# Side-chain replacements in an antibody Fv modelled against a BcepMu gp16 family protein

The starting design was an antibody Fv modelled against a mostly helical surface of its target, a phage-associated protein of the BcepMu gp16 family. All structures and effects on binding were computed, and none has been tested experimentally.

Target sequence: MPNSTINEQARREAREALERKGQTAKDFAEKHQLNPSTVYAVLSGQSQCRRGEAHRAAVLLGIKDGVIAQ

Starting design: VH: QVQLVQSGAEVKKPGASVKVSCKAFGYTFTDYYMHWVRQAPGQGLEWVGWIEADDGDTNYAQKFQGRVTMTRDTSISTAYMELSRLRSDDTAVYYCARDLPYSLLRKYMAYWGQGTMVTVSS VL: DIQMTQSPSSVSASVGDRVTIACRASQSGDLRVNWYQQRPGKAPQLLIYANSFLVSGVPSRFSGSGSGTDFTLTINSLQPEDFATYYCQQGSLNPLTFGGGTKLEIK

The predicted pose of the binder on its target:
């Protein structure tokens, strides 16, 4: 699927980094005060990560570049 | 208001060890990575490694593997870098640096300590 | 390991000039390149992160661009305070690596 190649590479890298740490999407969500389902949706590519909690999750994972609102 | 304050200059003989401290102020210490970067006199920047403050996970440049140990004490918001079996070419300023913002995959060293000069000479 | 090759190693320019500093990665990837300014005797300061994002408080005359293996820092309308050494750094793959630096001398 050529239209998501860069984003999917970043998502795969994030999943692999969490696996290497032994950290689940739930663990990451709890650490960063996110809804676990949001983190899963971002990691799987089901979210466009445009706004709100999904944007914050994507930036914290390093999938998306951006500024996190305080 | 983020501030990193490092321990003072050290003079060491070859074969000794040095431990540099970096005390963090103005943020939640356990939420970020801490990097160590060195700079020999007149030379460029060289990444030594990072430590994740919450769980102590580390990653070292291969050049330092086996000689460097990074630790932290979360009760006093302080990171440490210990370099053993010192050689004259370890003479450098050692900096600690924190990310901006936190990112699992991408590292941006935004806040830097003032540097600690370590001189290794006989 | 990804080597970052920075050019030129030094440049001399006048106040008001435009300067471009290049940084090339030894291999491609989804790299995020950062740019630092270091004044003599001081710690480095982050100017640009993730290729093109300007750090808050950094003058708008600084900009970054690039993707793949080729990245640049541009300084428009040089000022006397811009005398410094500039470093690129890739922040995506361990070990994190810096370019060799570009010393900018203001005439």

Binder residues are marked heavy or light, and numbering runs sequentially along each chain rather than by an antibody scheme.

CDR-H3 formed the centre of the interface, with heavy Y102, L104 and L105 lying against the target's helices and heavy R106 paired with target E13. On one flank, heavy E52, D54 and D55 in CDR-H2 met a basic patch formed by target K21 and K31. On the other, light R32, A50 and F53 gathered around target D65 in a loop. Each variant was built on and compared with the incumbent, the best design up to that point.

## Heavy T30E, heavy Y102L and light D30L

The variant combining heavy T30E, heavy Y102L and light D30L was a poorer predicted binder than the starting design. Heavy Y102 had rested against target F28, H32 and L60, whereas heavy T30 only grazed target K31 and light D30 had no steady partner. Losing the aromatic ring was a plausible cause, but the variant could not be placed reliably and the replacements were not separated.

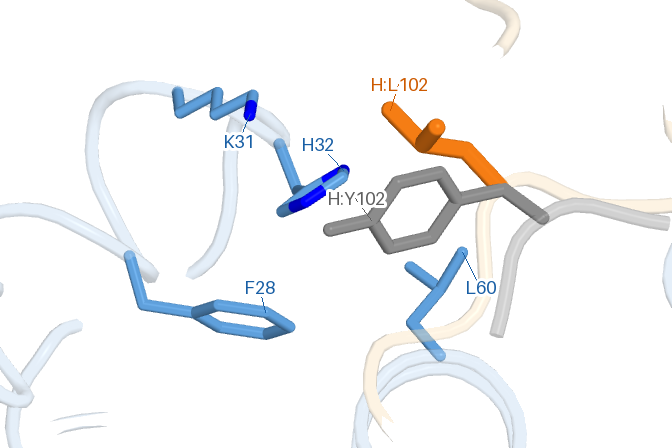
Heavy Y102L is shown with target F28, K31, H32 and L60, with the old side chain gray, the new one orange and target residues blue. These views use one predicted model apiece and draw its polar contacts as dashes; the text follows the consensus of the predictions, so the two can differ.

## Heavy L104F

Heavy L104F was expected to reduce affinity sharply. The leucine had nestled among target A14, A17, L18 and L61, its backbone hydrogen-bonded to that of target L60. No dependable binding geometry emerged for the variant. Phenylalanine is also hydrophobic, which suggested that its larger, rigid ring did not fit the space.

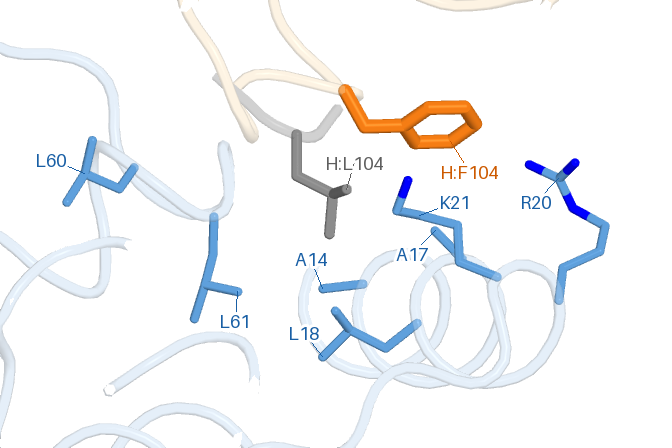
Heavy L104F is overlaid on the incumbent's pose, with target A14, A17, L18, R20, K21, L60 and L61.

## Light R32Y

Light R32Y gave a much poorer predicted binder. In CDR-L1, the arginine had lain against target D65 and formed a salt bridge with it. Tyrosine can donate a hydrogen bond but has no positive charge, so the lost ion pair probably mattered, although the variant's placement was uncertain.

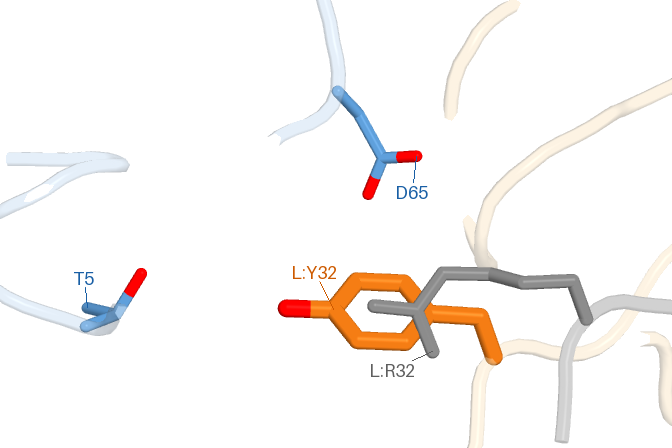
Light R32Y is shown with target T5 and D65.

## Heavy S103R, heavy L105G and light R32E

Together, heavy S103R, heavy L105G and light R32E were expected to reduce affinity greatly. Heavy S103 had skimmed target V59 through G62, heavy L105 had covered target E13, A14 and G62, and light R32 had paired with target D65. The new contacts could not be assigned with confidence. Crowding by arginine, lost packing at glycine and repulsion between glutamate and target D65 could each have contributed.

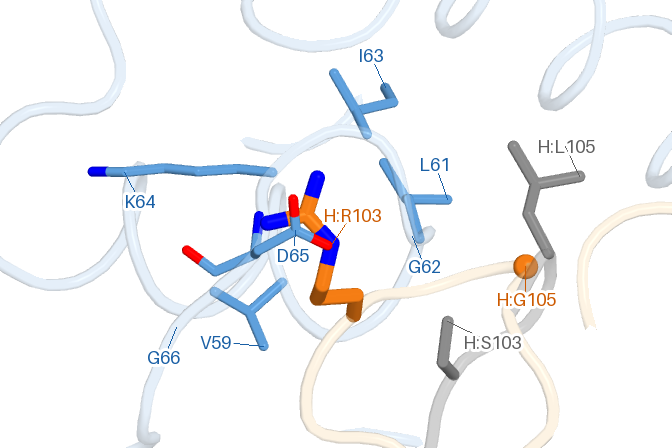
Heavy L105G and S103R are overlaid on the incumbent's pose, with target V59 and L61 through G66.

## Heavy S103N, L104N and Y108H

A far poorer predicted binder resulted from heavy S103N, L104N and Y108H. Heavy L104 had been the most engaged of these residues, since heavy S103 made only glancing contacts and heavy Y108 just reached target D65. A polar amide seemed ill suited to the leucine's nonpolar surroundings, but the modelled complex was unreliable and no single replacement could be blamed.

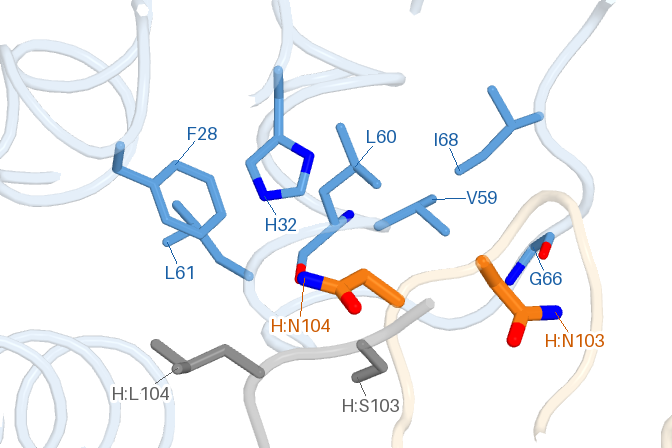
Heavy L104N and S103N are overlaid on the incumbent's pose, with target F28, H32, V59, L60, L61, G66 and I68.

## Light L93Y

Light L93Y was expected to enhance affinity greatly, and the variant became the incumbent. The leucine in CDR-L3 had made no consistent contact, whereas tyrosine lay against target E13 and hydrogen-bonded to it. Its longer reach and hydroxyl group apparently allowed an unused position to engage a polar part of the helix.

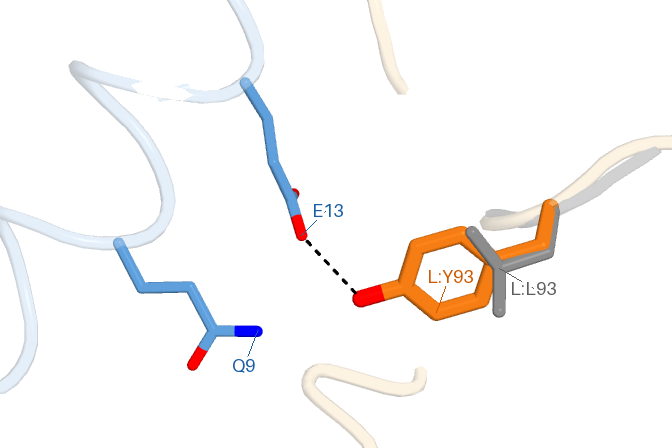
Light L93Y is shown with target Q9 and E13.

## Heavy D31G, Y32Q and D54G

Heavy D31G, Y32Q and D54G produced a better predicted binder, and all were carried forward. Heavy positions 31 and 32 in CDR-H1 had no stable target contact before or after. Glycine at heavy position 54 gave up the salt bridge to target K31, while heavy L104 gained packing against target F28. The loops may have settled differently, but the contacts did not establish the cause or the replacement responsible.

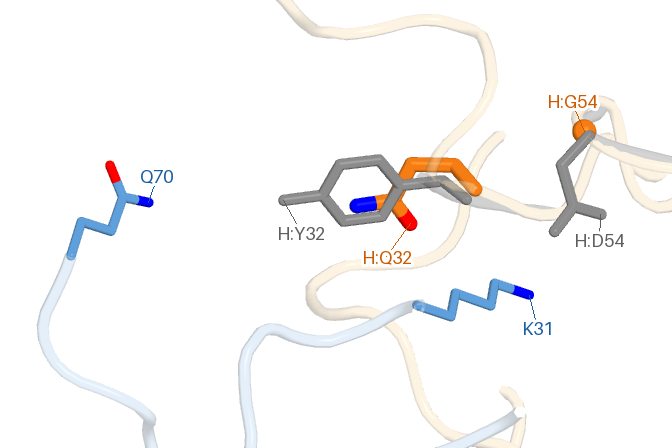
Heavy D54G and Y32Q are shown with target K31 and Q70.

## Light D30Y

Light D30Y left predicted affinity essentially unchanged and was not retained. The aspartate had sat near the like charge of target E13. Tyrosine removed that pairing, leaned on target I6 and A10, and hydrogen-bonded to the backbone of target I63. These contacts looked favorable and did not explain the lack of benefit.

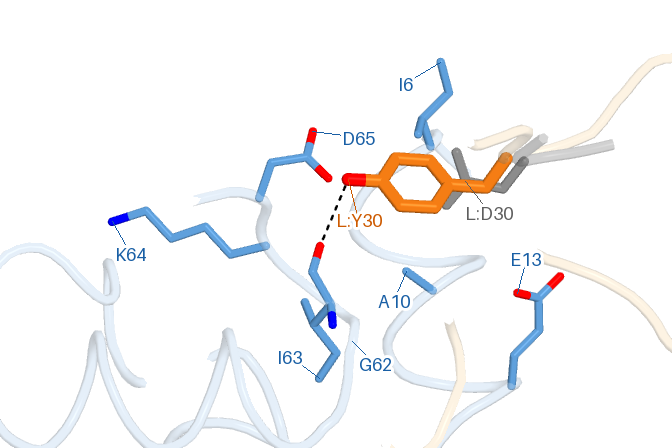
Light D30Y is shown with target I6, A10, E13 and G62 through D65.

## Heavy S103L

On its own, heavy S103L was expected to reduce affinity severely. The serine had only brushed target V59 through G62, and the leucine variant found no convincing position on the target. Neighbouring heavy L104 and L105 formed backbone hydrogen bonds to this same stretch, so a small side chain may have been needed to let the main chains approach.

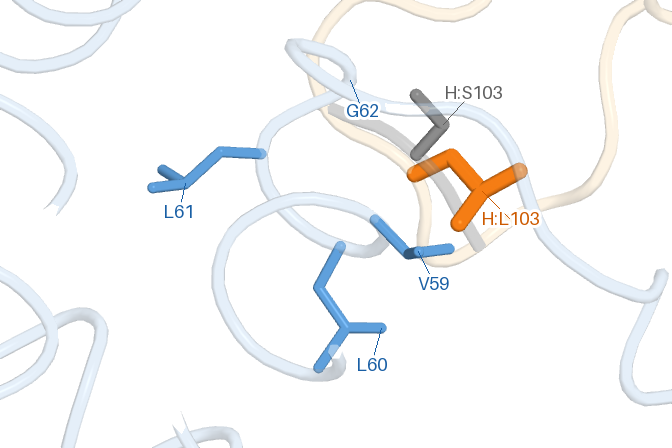
Heavy S103L is shown with target V59, L60, L61 and G62.

## Heavy P101I

With heavy P101I, the Fv was a better predicted binder and became the new incumbent. The proline in CDR-H3 had lacked a steady partner, and isoleucine made marginal contact with target V59 and G66. So little added contact was an incomplete explanation, and release of proline's backbone constraint may also have helped.

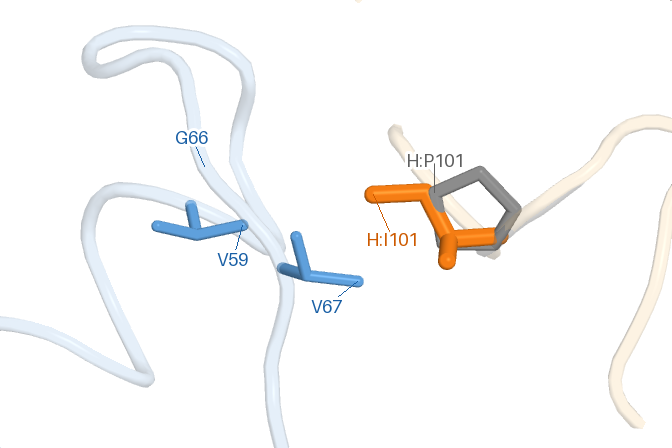
Heavy P101I is shown with target V59, G66 and V67.

## Heavy L104N

Heavy L104N alone made a much poorer predicted binder. Asparagine kept the packing against target F28 and L61 and the backbone hydrogen bond to target L60, but lost contact with target A17 and L18. Adjacent heavy L105 also lost its backbone hydrogen bond to target L61. The polar side chain appeared both to fill the hydrophobic site poorly and to disturb the loop beside it.

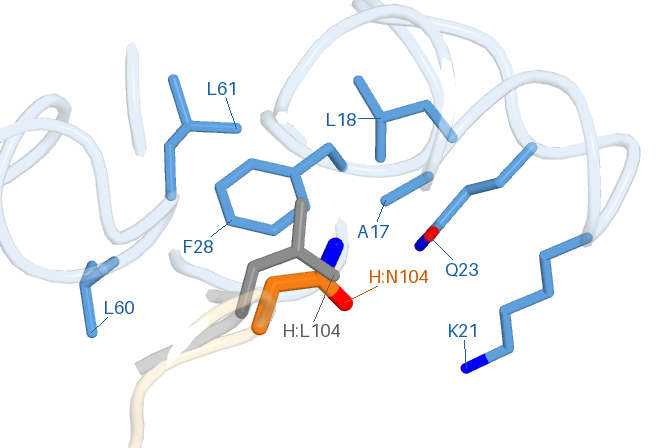
Heavy L104N is shown with target A17, L18, K21, Q23, F28, L60 and L61.

## Heavy I101V

Heavy I101V was expected to have little effect on affinity, so isoleucine stayed. Valine exchanged faint contacts with target V59 and G66 for packing against target V67, which light Y49 now also reached. Either branched hydrophobic side chain seemed adequate at this peripheral position.

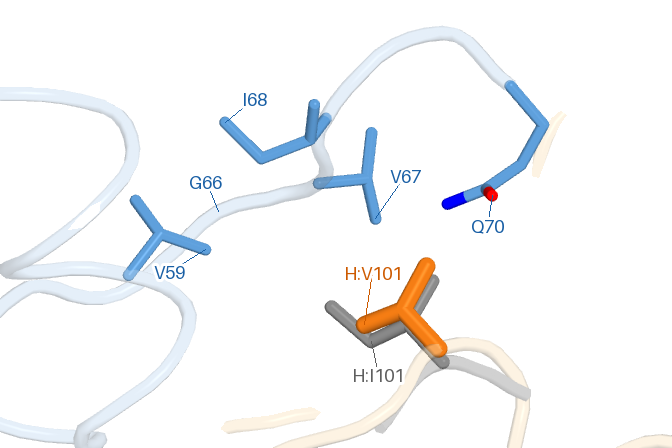
Heavy I101V is shown with target V59, G66, V67, I68 and Q70.

## Heavy D57T, heavy S103W and light Y93H

Combining heavy D57T, heavy S103W and light Y93H was expected to reduce affinity substantially. Threonine lost the salt bridge that heavy D57 had made with target K21. Histidine lost the tyrosine's hydrogen bonds to target Q9 and E13 and scarcely reached the latter. Tryptophan pressed against target V59 and L60, which serine had merely skimmed. Both the lost polar contacts and the added bulk were possible causes.

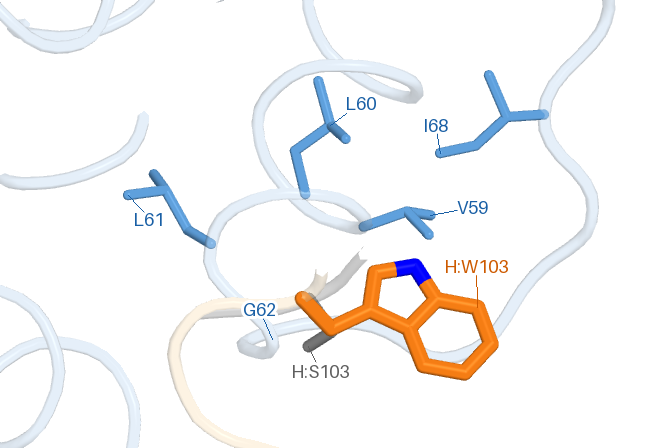
Heavy S103W is shown with target V59 through G62 and I68.

## Heavy S103F

The heavy S103F variant was a far poorer predicted binder. Unlike serine, phenylalanine packed against target V59, and light F53 gained contact with target G66 and V67, but heavy Y102 lost its packing against target L60. As with leucine, extra bulk here probably interfered with the seating of CDR-H3, outweighing the added contacts.

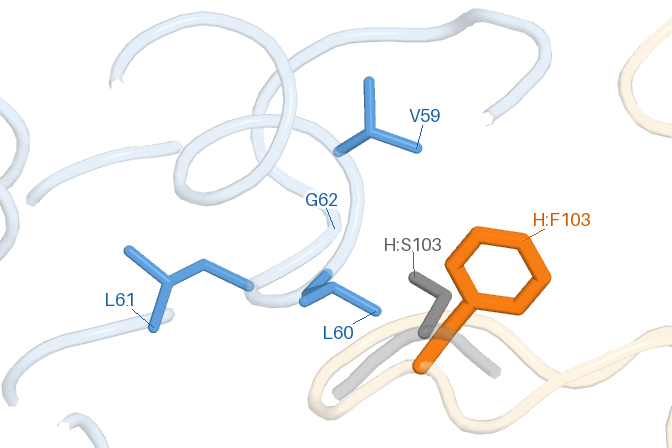
Heavy S103F is shown with target V59, L60, L61 and G62.

## Light Y93H

Light Y93H by itself gave a comparable predicted binder, and tyrosine was kept. Histidine only grazed target E13 and lacked the hydrogen bonds to target Q9 and E13. Those bonds were therefore unlikely to explain all of tyrosine's advantage over leucine, and a polar aromatic ring may have sufficed. The result also pointed to the heavy-chain replacements as the likelier liabilities in the earlier combination containing light Y93H.

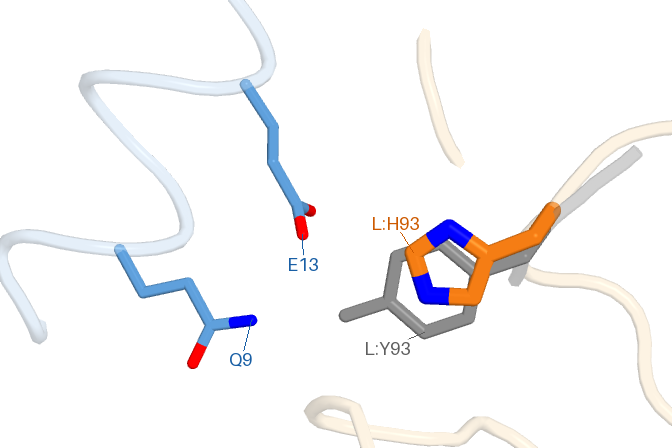
Light Y93H is shown with target Q9 and E13.

## Light D30Y in the heavy I101 background

Repeated on the incumbent carrying heavy I101, light D30Y was again expected to leave affinity about the same and was not adopted. The aspartate had lightly touched target Q9 and A10. Tyrosine once more lay against target I6 and A10 and hydrogen-bonded to the backbone of target I63, with no evident net gain.

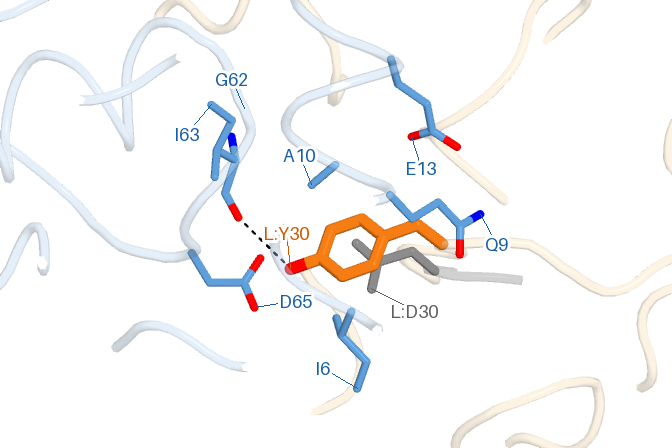
Light D30Y is shown with target I6, Q9, A10, E13, G62, I63 and D65.

## Heavy E52D, heavy A53P and light D30Y

The variant with heavy E52D, heavy A53P and light D30Y was neither a better nor a poorer predicted binder, and the incumbent stood. Aspartate at heavy position 52 preserved the salt bridges to target K21 and K31, suggesting that either acid could serve. Heavy position 53 had no steady contact as alanine or proline, and light Y30 again reached target I6, A10 and I63.

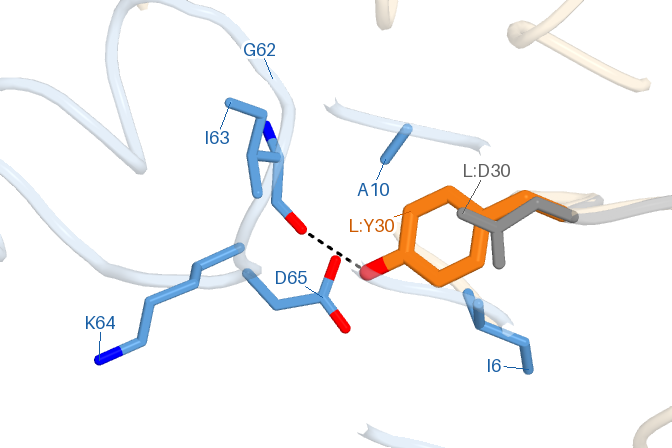
Light D30Y is shown with target I6, A10 and G62 through D65.

## Heavy Y102W, S103N and R106A

Heavy Y102W, S103N and R106A were jointly expected to reduce affinity steeply. Tryptophan kept the tyrosine's partners, and asparagine settled against target L60 and G62. Alanine, however, lost the arginine's salt bridge to target E13 and its hydrogen bond to the backbone of target G62, while heavy L104 lost contact with target F28.

New hydrogen bonds from heavy Y108 to target D65, and from light R32 to the backbone of target G62 and I63, did not compensate. Removing the arginine and enlarging the serine were plausible causes, although neither was isolated.

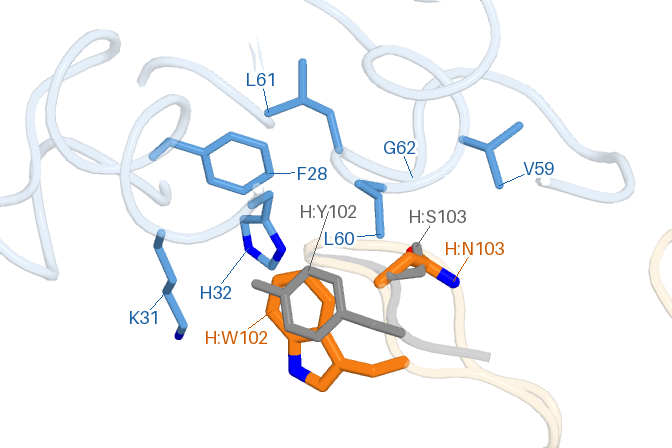
Heavy Y102W and S103N are shown with target F28, K31, H32 and V59 through G62.

## The final design

The best design overall carried light L93Y with heavy D31G, Y32Q, D54G and P101I. It was a far better predicted binder than the starting design, and its interface was modelled with confidence.

Final design: VH: QVQLVQSGAEVKKPGASVKVSCKAFGYTFTGQYMHWVRQAPGQGLEWVGWIEAGDGDTNYAQKFQGRVTMTRDTSISTAYMELSRLRSDDTAVYYCARDLIYSLLRKYMAYWGQGTMVTVSS VL: DIQMTQSPSSVSASVGDRVTIACRASQSGDLRVNWYQQRPGKAPQLLIYANSFLVSGVPSRFSGSGSGTDFTLTINSLQPEDFATYYCQQGSYNPLTFGGGTKLEIK

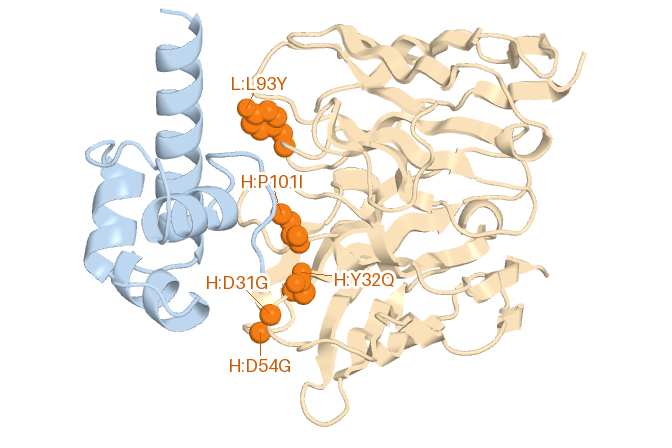
The whole final complex is shown with the target pale blue, the binder pale orange and side chains that differ from the start as orange spheres.

## What the predictions favored

At the centre, the predictions favored a closely fitted CDR-H3. Heavy position 104 called for leucine against target A17, L18, F28 and L61, as both a larger ring and a polar amide were strongly disfavored. Heavy position 103 was best left as a small serine, because every variant that enlarged it was a much poorer predicted binder. Isoleucine or valine suited heavy position 101. Aromatic heavy Y102, aliphatic heavy L105 and positively charged heavy R106 also appeared worth keeping, although they were replaced only in combinations.

Around this core, the models favored a positive charge at light position 32, facing target D65, and tyrosine or histidine at light position 93, beside target E13. Acidic heavy E52, D55 and D57 complemented the patch formed by target K21 and K31, although the salt bridge from heavy D54 was dispensable in the combination tried. Extra contacts from light position 30 brought no predicted benefit. The clearest changes to avoid were added bulk at heavy position 103, a polar or oversized side chain at heavy position 104, and loss of the charge on light R32.